# Substitutions in a minibinder against a DinB-like protein

The surface this binder covers, on a bacterial DinB-like domain-containing protein, spans two helical stretches and the loop between them. Methionine, proline and leucine side chains form a nonpolar patch, bordered by acidic residues. Every structure and binding effect described here is computed, and none has been measured.

Target sequence: MSQRVDDIVKRFRSLSDEVIAFVESLSDEDWTRVCEWEQWTVGVTARHLGAGHFAIFSMTDMIVRGEELPQLTMDQVNEMSKEDARAHADCTKEEALEYLRTNSARMAEFISALSDDDLDRKSHMPAFGGEFTSEQFMEFIIFENAVQHFNSMKAAVAI

Starting binder, 64 residues: FFERFMTIVRVNRGEDPEEVVRDFVESVDSADTIRDSLRVIIKILEDAPKKVREVLRRTLARYE

Predicted structure:
């Protein structure tokens, strides 16, 4: 495992452990509070992290394998995300934790198996700025966007 | 999310739309979710070949 890959795995494990601990600590009242940015409950947002962001290995694997991604716009990605959030509005804390724990483990295993060449593999999609490497894609989805959701949940439960 | 995403991917790869849409429907436990998801997928695939659009609309009709 290269130093680049090892650093990414360590960053991801640190983030995922922090998110899981935070979600474990939530009260029933916290669960129903609304995240201002997303306009989703904390519960829906937690599930979105676990079932979506922590599962991004599904799309990243296509990039690594050289498969063409569907050419989605950000509006189309957001519409699918909003529809998915509505479909799972009743997600329980235990269901969300199952996604978070299972998919974080799978994501970490996925990252650990990458090479530096895999990290440099390029793809494109309008939603994510046009052209990007698999490393840039993970940086955006996990270390930028998932962190935005995490911070939004923390803000929602703060007094 | 990825259930809808992979449906779009498989259609774009040229897989049989009957099989792709059937696999999606079987992966979802809620008729309301199937209906709402198919509406989103249809909008995204509005420029797909006629056979694809026909399979999607016929399937959606079962849940409306």
């Amino acid at each position: 495992m290269s130093q680049r890959v090892d650093d990414i795995v360590k960053r991801f494990r640190s983030l995922s452990d922090e998110v899981i601990a935070f979600v474990e600590s939530l009260s029933d009242e916290d669960w129903t509070r609304v995240c201002e940015w997303e306009q989703w409950t904390v519960g829906v947002t937690a599930r979105h992290l676990g079932a979506g962001h922590f599962a991004i290995f599904s799309m990243t694997d296509m990039i690594v394998r050289g498969e063409e991604l569907p050419q989605l716009t950000m509006d189309q990605v957001n519409e699918m995300s909003k529809e998915d959030a509505r479909a799972h509005a009743d997600c329980t804390k235990e269901e969300a934790l199952e996604y978070l724990r299972t998919n974080s483990a799978r994501m970490a295993e996925f990252i650990s198996a990458l090479s530096d060449d895999d990290l440099d593999r390029k793809s494109h999609m309008p939603a994510f700025g046009g052209e990007f490497t698999s490393e840039q894609f993970m940086e955006f989805i996990i270390f930028e966007n998932a962190v935005q959701h995490f911070n939004s949940m923390k803000a929602a439960v703060a007094i | 999310f990825f259930e809808r995403f992979m449906t779009i991917v498989r259609v774009n790869r040229g897989e049989d739309p009957e099989e792709v849409v059937r696999d999606f429907v079987e992966s979802v436990d809620s008729a309301d979710t199937i209906r709402d998801s198919l509406r989103v997928i249809i909008k995204i695939l509005e420029d797909a070949p006629k056979k694809v659009r026909e399979v999607l609309r016929r399937t959606l009709a079962r849940y409306e």

The binder's Phe1, in a terminal loop, and Phe2, Phe5 and Val9, in helix 1, cover the nonpolar patch. Its helix 3 places Val40 and Ile44 against target Met80, while its Arg4, Arg13 and Lys43 form salt bridges with the acidic border.

Each variant is built on and compared with the template, the best design so far. Substitutions always refer to the binder.

## Variant 1

What does p.Phe1Tyr/p.Ile8Phe do to the starting design?

Result: Computed binding drops sharply, and no reliable complex emerges. Binder Phe1 lay against target Val77, Met80 and Asp84, while Ile8 in helix 1 only grazed the target. An added hydroxyl or extra bulk near Met80 may be responsible.

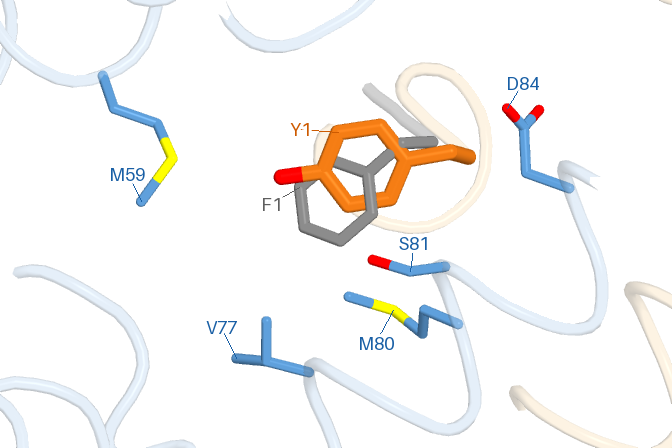
The p.Phe1Tyr substitution is overlaid on the earlier pose, with the old side chain gray, the new one orange and target residues, including Val77, Met80 and Asp84, blue. Dashes in these pictures mark polar contacts in a single prediction; the text follows the consensus of the predictions, so the two can differ.

## Variant 2

How does p.Arg4Lys/p.Phe5Thr, in helix 1, fare?

Result: It is a far poorer predicted binder, with no dependable placement. Binder Arg4 paired with target Glu83 and Asp84, and binder Phe5 nestled among target Met59, Met62, Pro70 and Leu72. Lysine keeps the charge, so the lost ring is the likelier cause.

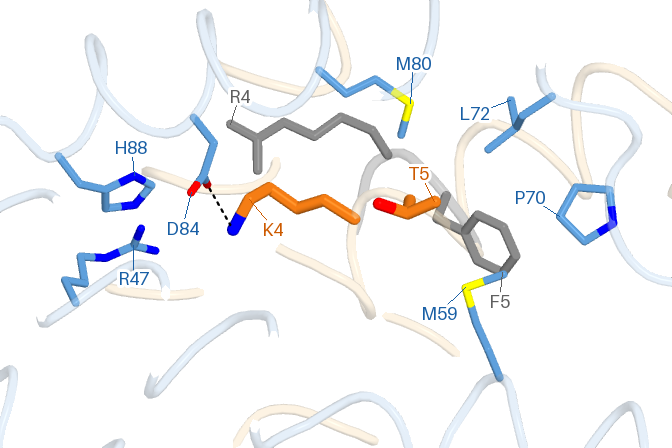
Here p.Arg4Lys/p.Phe5Thr appears with target Met59, Pro70, Leu72 and Asp84.

## Variant 3

What follows from p.Phe1Arg/p.Phe5Leu?

Result: The predicted effect is strongly negative, leaving the binding mode uncertain. Both rings covered target methionines. Arginine brings charge to a largely greasy site and leucine fills less space, so either could undermine the fit.

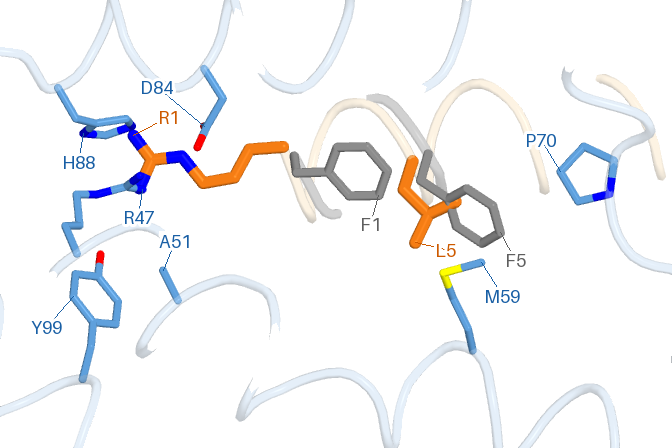
Overlaid on the earlier pose, p.Phe1Arg/p.Phe5Leu is shown with target Met59, Pro70 and Asp84.

## Variant 4

Which way does p.Phe1Tyr/p.Ile44Glu move computed binding?

Result: It goes far down, and the binder has no convincing position. Ile44, in binder helix 3, rested on target Gln76 and Met80. Glutamate plausibly suits that methionine and its acidic neighbours poorly, though tyrosine may contribute too.

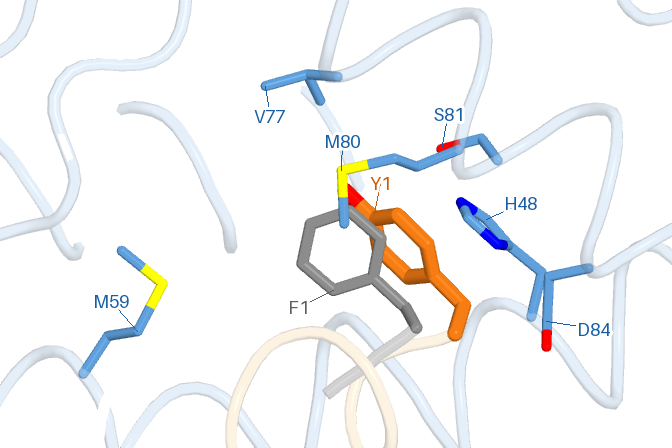
Target Val77, Met80, Ser81 and Asp84 are drawn around p.Phe1Tyr.

## Variant 5

How does the interface respond to p.Phe2Tyr/p.Ile44Lys?

Result: The modelled interface deteriorates badly, and its new contacts cannot be trusted. Binder Phe2 touched target Gly52, Ala55, Ile56 and Met59. Both substitutions add polar groups at mostly nonpolar contacts, but their effects cannot be separated.

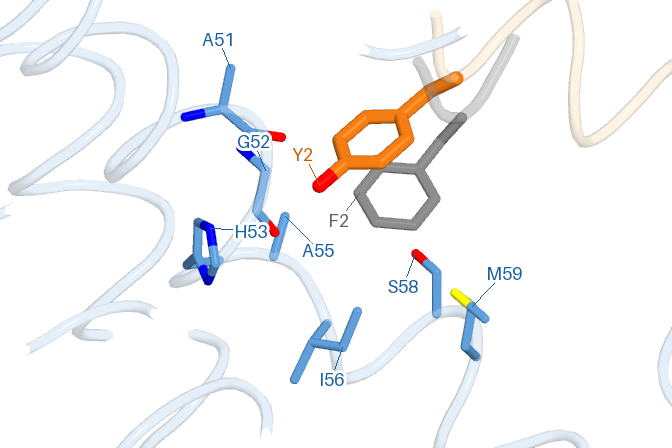
On the earlier pose, p.Phe2Tyr appears with target Gly52, Ala55, Ile56 and Met59.

## Variant 6

What happens with p.Val9Tyr/p.Asn12Phe, further along helix 1?

Result: This variant is predicted to bind much more weakly, without a settled orientation. Binder Val9 met target Met62 and Pro70, and binder Asn12 just brushed that proline. Two aromatic rings may crowd the target's loop.

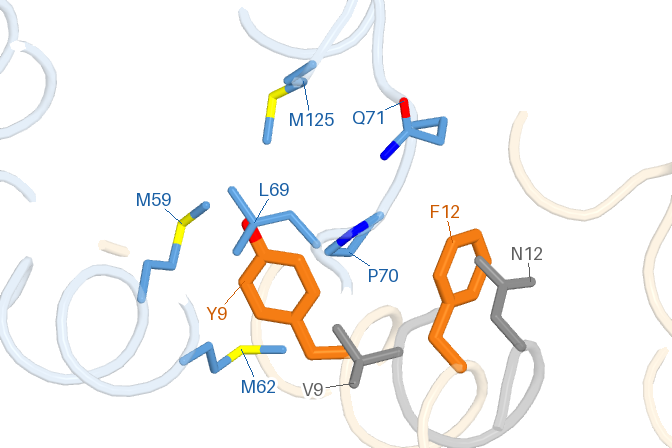
The view shows p.Val9Tyr/p.Asn12Phe with target Met62, Leu69 and Pro70.

## Variant 7

What is the effect of p.Asn12Ile/p.Val40Tyr?

Result: The predicted effect is heavily negative, and no credible complex forms. Val40, in binder helix 3, sat among target Glu79, Met80 and Glu83. Since binder Asn12 was peripheral, an oversized tyrosine is the more plausible cause.

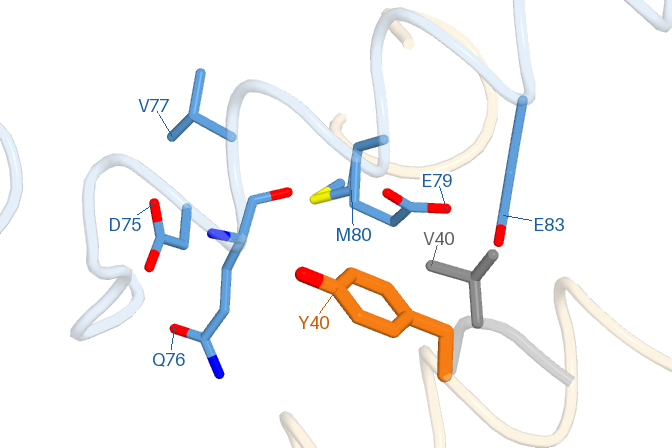
Target Gln76, Glu79, Met80 and Glu83 frame p.Val40Tyr.

## Variant 8

How does p.Phe1Leu/p.Phe2Ile compare with the template?

Result: It is a much poorer predicted binder, and its placement is unresolved. The replacements remain hydrophobic, so greasiness alone seems insufficient. The flat ring that binder Phe1 laid against target Met80 may matter.

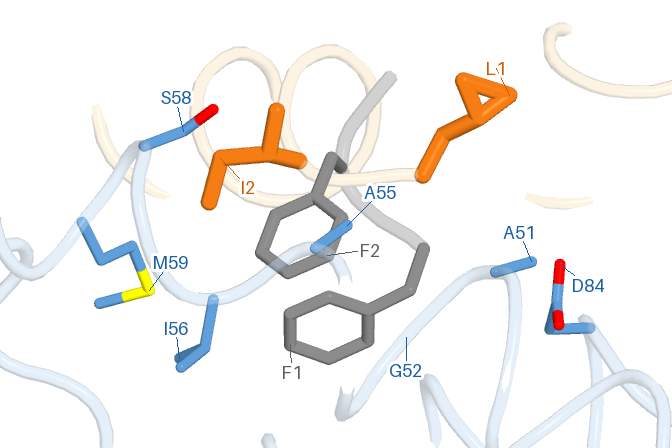
Here p.Phe1Leu/p.Phe2Ile is drawn with target Ala55, Ile56, Met59 and Asp84.

## Variant 9

What does p.Phe1Trp/p.Phe2Leu do?

Result: Computed binding falls steeply, with no trustworthy arrangement of the chains. Binder position 1 stays aromatic but grows, while position 2 loses the ring that met target Ala55 and Ile56. The contacts cannot show which change matters.

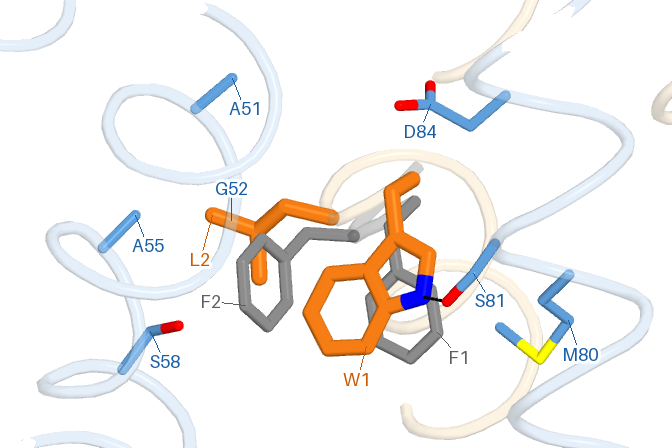
Target Ala55, Ser58, Met80 and Ser81 accompany p.Phe1Trp/p.Phe2Leu.

## Variant 10

How does p.Phe1Trp/p.Phe2Glu fare?

Result: It is a better predicted binder and becomes the template. Binder Trp1 keeps the backbone hydrogen bond to target Asp84, lies against Met59, Met80, Ser81 and Asp84, and adds a hydrogen bond to Ser81. Binder Glu2 trades the old nonpolar contacts for a hydrogen bond to target Ser58.

Only position 2 differs from variant 9, so glutamate outperforms leucine alongside Trp1. A directional bond to the serine may help hold helix 1 in place.

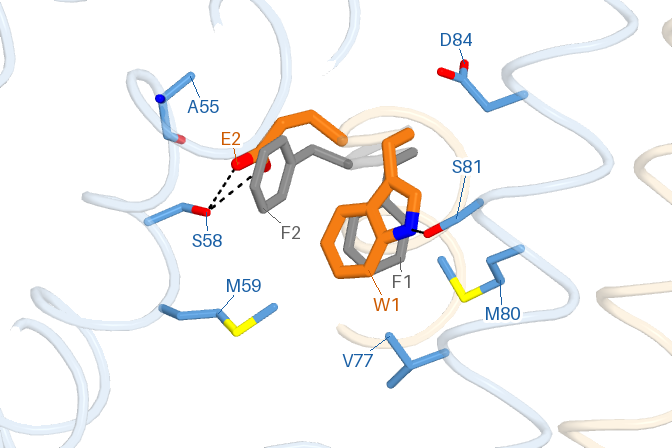
The close-up shows p.Phe1Trp/p.Phe2Glu with target Ser58, Met59, Met80, Ser81 and Asp84.

## Variant 11

What follows from p.Asn12Asp/p.Ser37Phe?

Result: Computed binding goes up, and both substitutions are carried forward. Binder Asp12 rests on target Pro70, which asparagine hardly reached. In helix 3, Phe37 leans on target Glu83 where serine made a hydrogen bond, and binder Asp36 gains a salt bridge to target Arg86. Broader coverage may explain the gain, but neither substitution is tested alone.

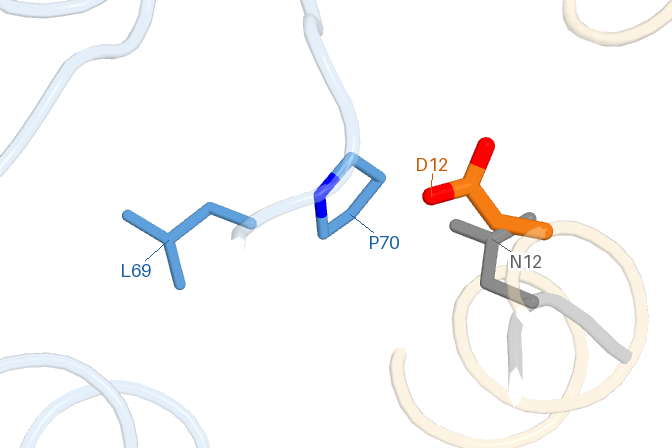
Target Leu69 and Pro70 are shown beside p.Asn12Asp.

## Variant 12

How does the interface respond to p.Trp1Phe/p.Thr33Asp?

Result: The modelled interface deteriorates greatly. Binder Phe1 touches target Val77 and Met80 but lacks tryptophan's reach to Ile56 and Met59 and its hydrogen bond to Ser81. Binder Asp33 meets target Ala87 as threonine did, yet adds negative charge near an acidic stretch. Either change could be costly.

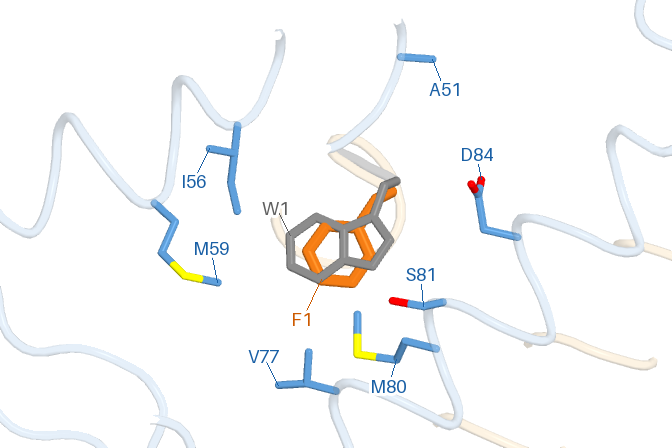
Here p.Trp1Phe appears among target Ile56, Met59, Val77, Met80 and Ser81.

## Variant 13

What happens with p.Phe5Leu/p.Arg13Phe?

Result: Far weaker binding is predicted, with no reliable docking. Binder Phe5 spanned the patch from target Ser58 to Leu72, and binder Arg13 paired with target Glu67. Leucine probably underfills the patch, and phenylalanine cannot form a salt bridge.

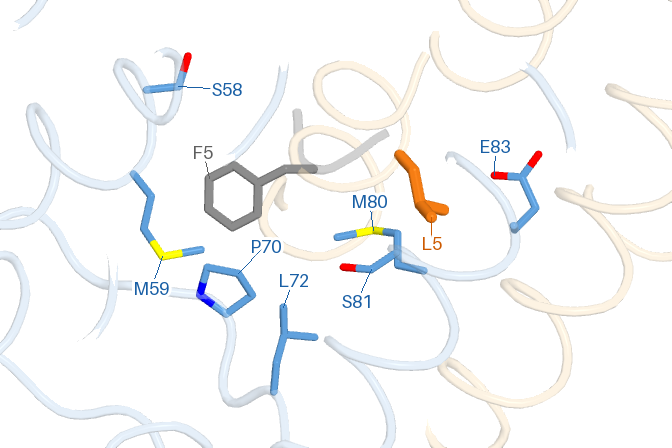
Laid onto the earlier pose, p.Phe5Leu is seen with target Met59, Pro70 and Leu72.

## Variant 14

What is the effect of p.Arg4Tyr/p.Phe37Met?

Result: The predicted effect is strongly negative. Binder Tyr4 contacts target Met80, Glu83 and Asp84 without arginine's salt bridges, while binder Met37 only skims target Glu83 and His88. The binder's Asp12 also leaves target Pro70, and its Asp36 sits near the like-charged target Glu83. Together these suggest a looser seating of both helices.

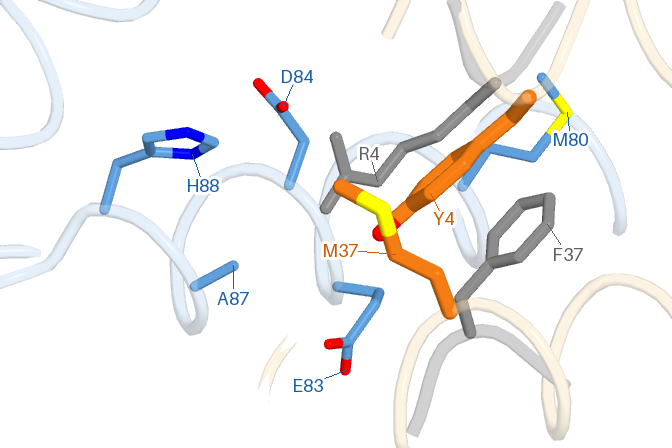
Target Met80, Glu83, Asp84 and His88 are drawn with p.Arg4Tyr/p.Phe37Met.

## Variant 15

How does p.Trp1Phe/p.Arg4Met compare with the template?

Result: It is predicted to bind more tightly and takes over as the template. Binder Met4 gives up the salt bridges and settles against target Met80, while binder Phe1 contacts target Met59, Val77, Met80, Ser81 and Asp84. Binder Phe37 extends to target Asp84 and Ala87.

Better nonpolar packing appears to outweigh both the lost charge pairs and the approach of binder Asp36 to target Glu83. Variant 12 also restored Phe1, so the accompanying substitutions account for their different outcomes.

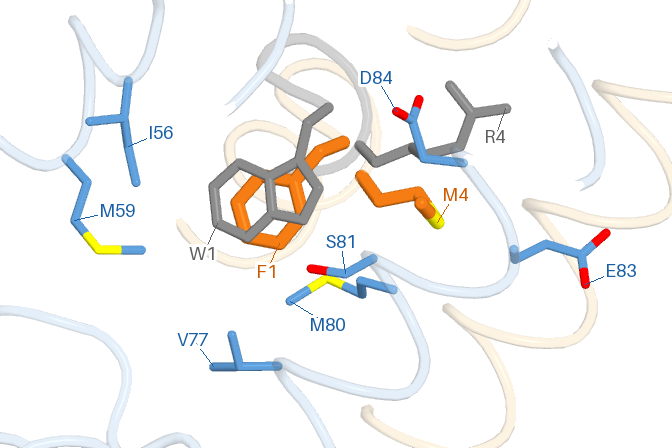
The view shows p.Trp1Phe/p.Arg4Met with target Met59, Val77, Met80, Glu83 and Asp84.

## Variant 16

Which way does p.Met4Glu/p.Lys43Thr move computed binding?

Result: It goes down sharply. Binder Glu4 still touches target Met80 but puts negative charge beside target Asp84, against which binder Phe1 no longer packs. In helix 3, Thr43 loses lysine's salt bridge to target Glu79 and finds no lasting contact. Both changes probably worsen the charge match.

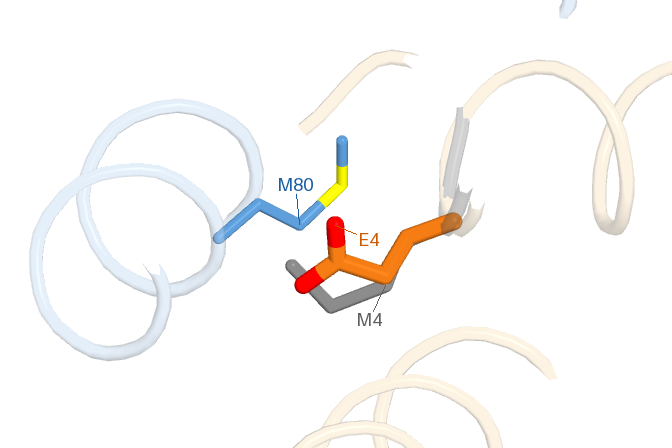
Target Met80 is shown with p.Met4Glu.

## Variant 17

What does p.Phe5Leu/p.Arg13Phe do on the current template?

Result: It again gives a far poorer predicted binder with no dependable placement. The new packing around target Met80 apparently cannot offset losing both the binder's Phe5 ring and its salt bridge to target Glu67.

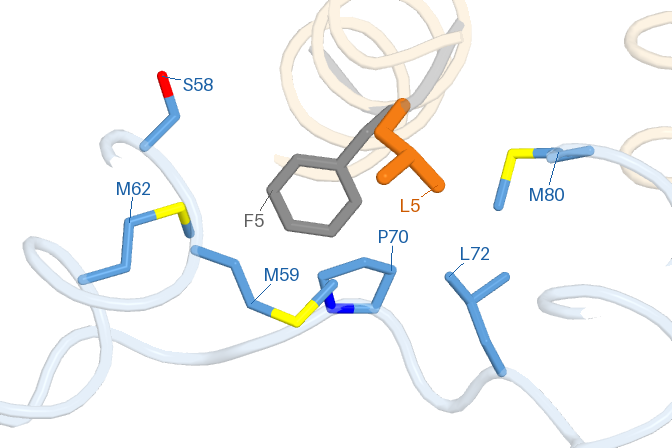
Superimposed on the earlier pose, p.Phe5Leu appears with target Met59, Met62, Pro70 and Leu72.

## Variant 18

How does p.Phe1Tyr/p.Val9Leu fare?

Result: The modelled interface deteriorates severely. Binder Tyr1 loses target Met59 and Val77, while binder Leu9 keeps target Met62 and Pro70. The binder's Met6 and Ile8 also part from target Ser58 and Pro70, respectively. The hydroxyl or the longer leucine may displace helix 1.

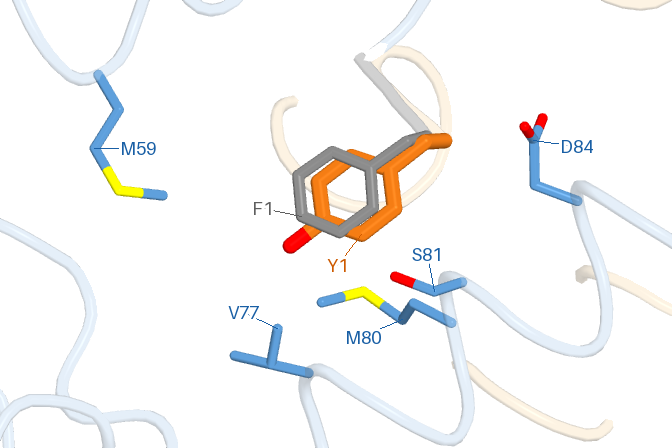
Target Met59, Val77, Met80 and Asp84 surround p.Phe1Tyr.

## Variant 19

What follows from p.Glu2Ser/p.Val9Ile?

Result: The variant is predicted to bind much more weakly. Binder Glu2 hydrogen-bonded to the side chain and backbone of target Ser58, whereas serine makes no stable contact. Binder Ile9 retains valine's partners, but binder Phe1 loses target Met59, and binder Phe5 loses target Ser58 and Met62. Serine may be too short, or isoleucine too bulky, to keep helix 1 seated.

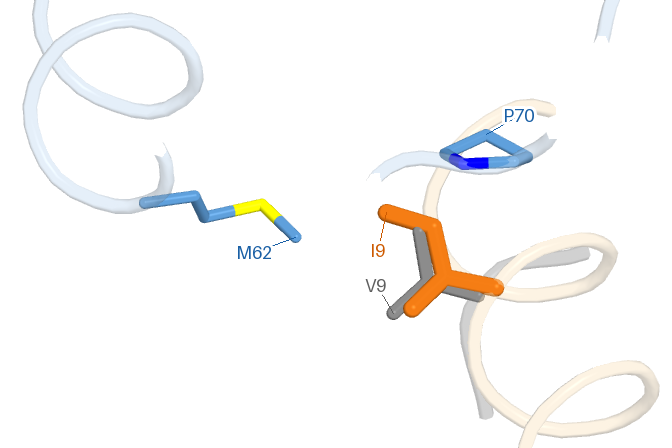
Here p.Val9Ile is drawn with target Met62 and Pro70.

## The resulting design

Variant 15 is the best overall, a far better predicted binder than the start, with a confidently modelled interface. Its net substitutions are p.Phe2Glu/p.Arg4Met/p.Asn12Asp/p.Ser37Phe.

Final sequence: FEEMFMTIVRVDRGEDPEEVVRDFVESVDSADTIRDFLRVIIKILEDAPKKVREVLRRTLARYE

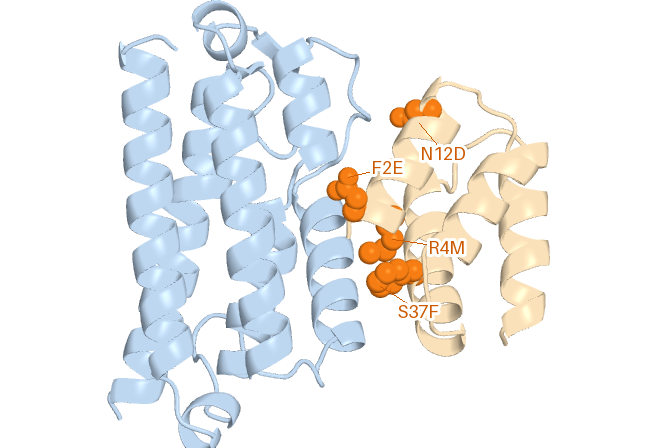
The whole complex shows the target in pale blue and the binder in pale orange, with side chains that differ from the start as orange spheres.

## What this target wants from a binder

The predictions favor aromatic rings on the methionine-rich patch: phenylalanine or tryptophan at binder position 1, depending on the other residues, and phenylalanine at position 5. Around them they favor nonpolar side chains of modest size, with binder Met4, Ile8, Val40 and Ile44 against target Met80, and binder Val9 against target Met62 and Pro70. Binder Phe37 extends the coverage to target Ala87.

At the edges, they favor binder Glu2 hydrogen-bonding to target Ser58, and binder Arg13, Asp36 and Lys43 pairing with target Glu67, Arg86 and Glu79, respectively.

Because substitutions came in pairs, the warnings are inferences. The predictions disfavor binders with tyrosine or a nonaromatic residue at position 1, a smaller side chain at 5, extra bulk at 9 or 40, a charge at 44, or an acid at 4 or 33 facing the target's acidic helix.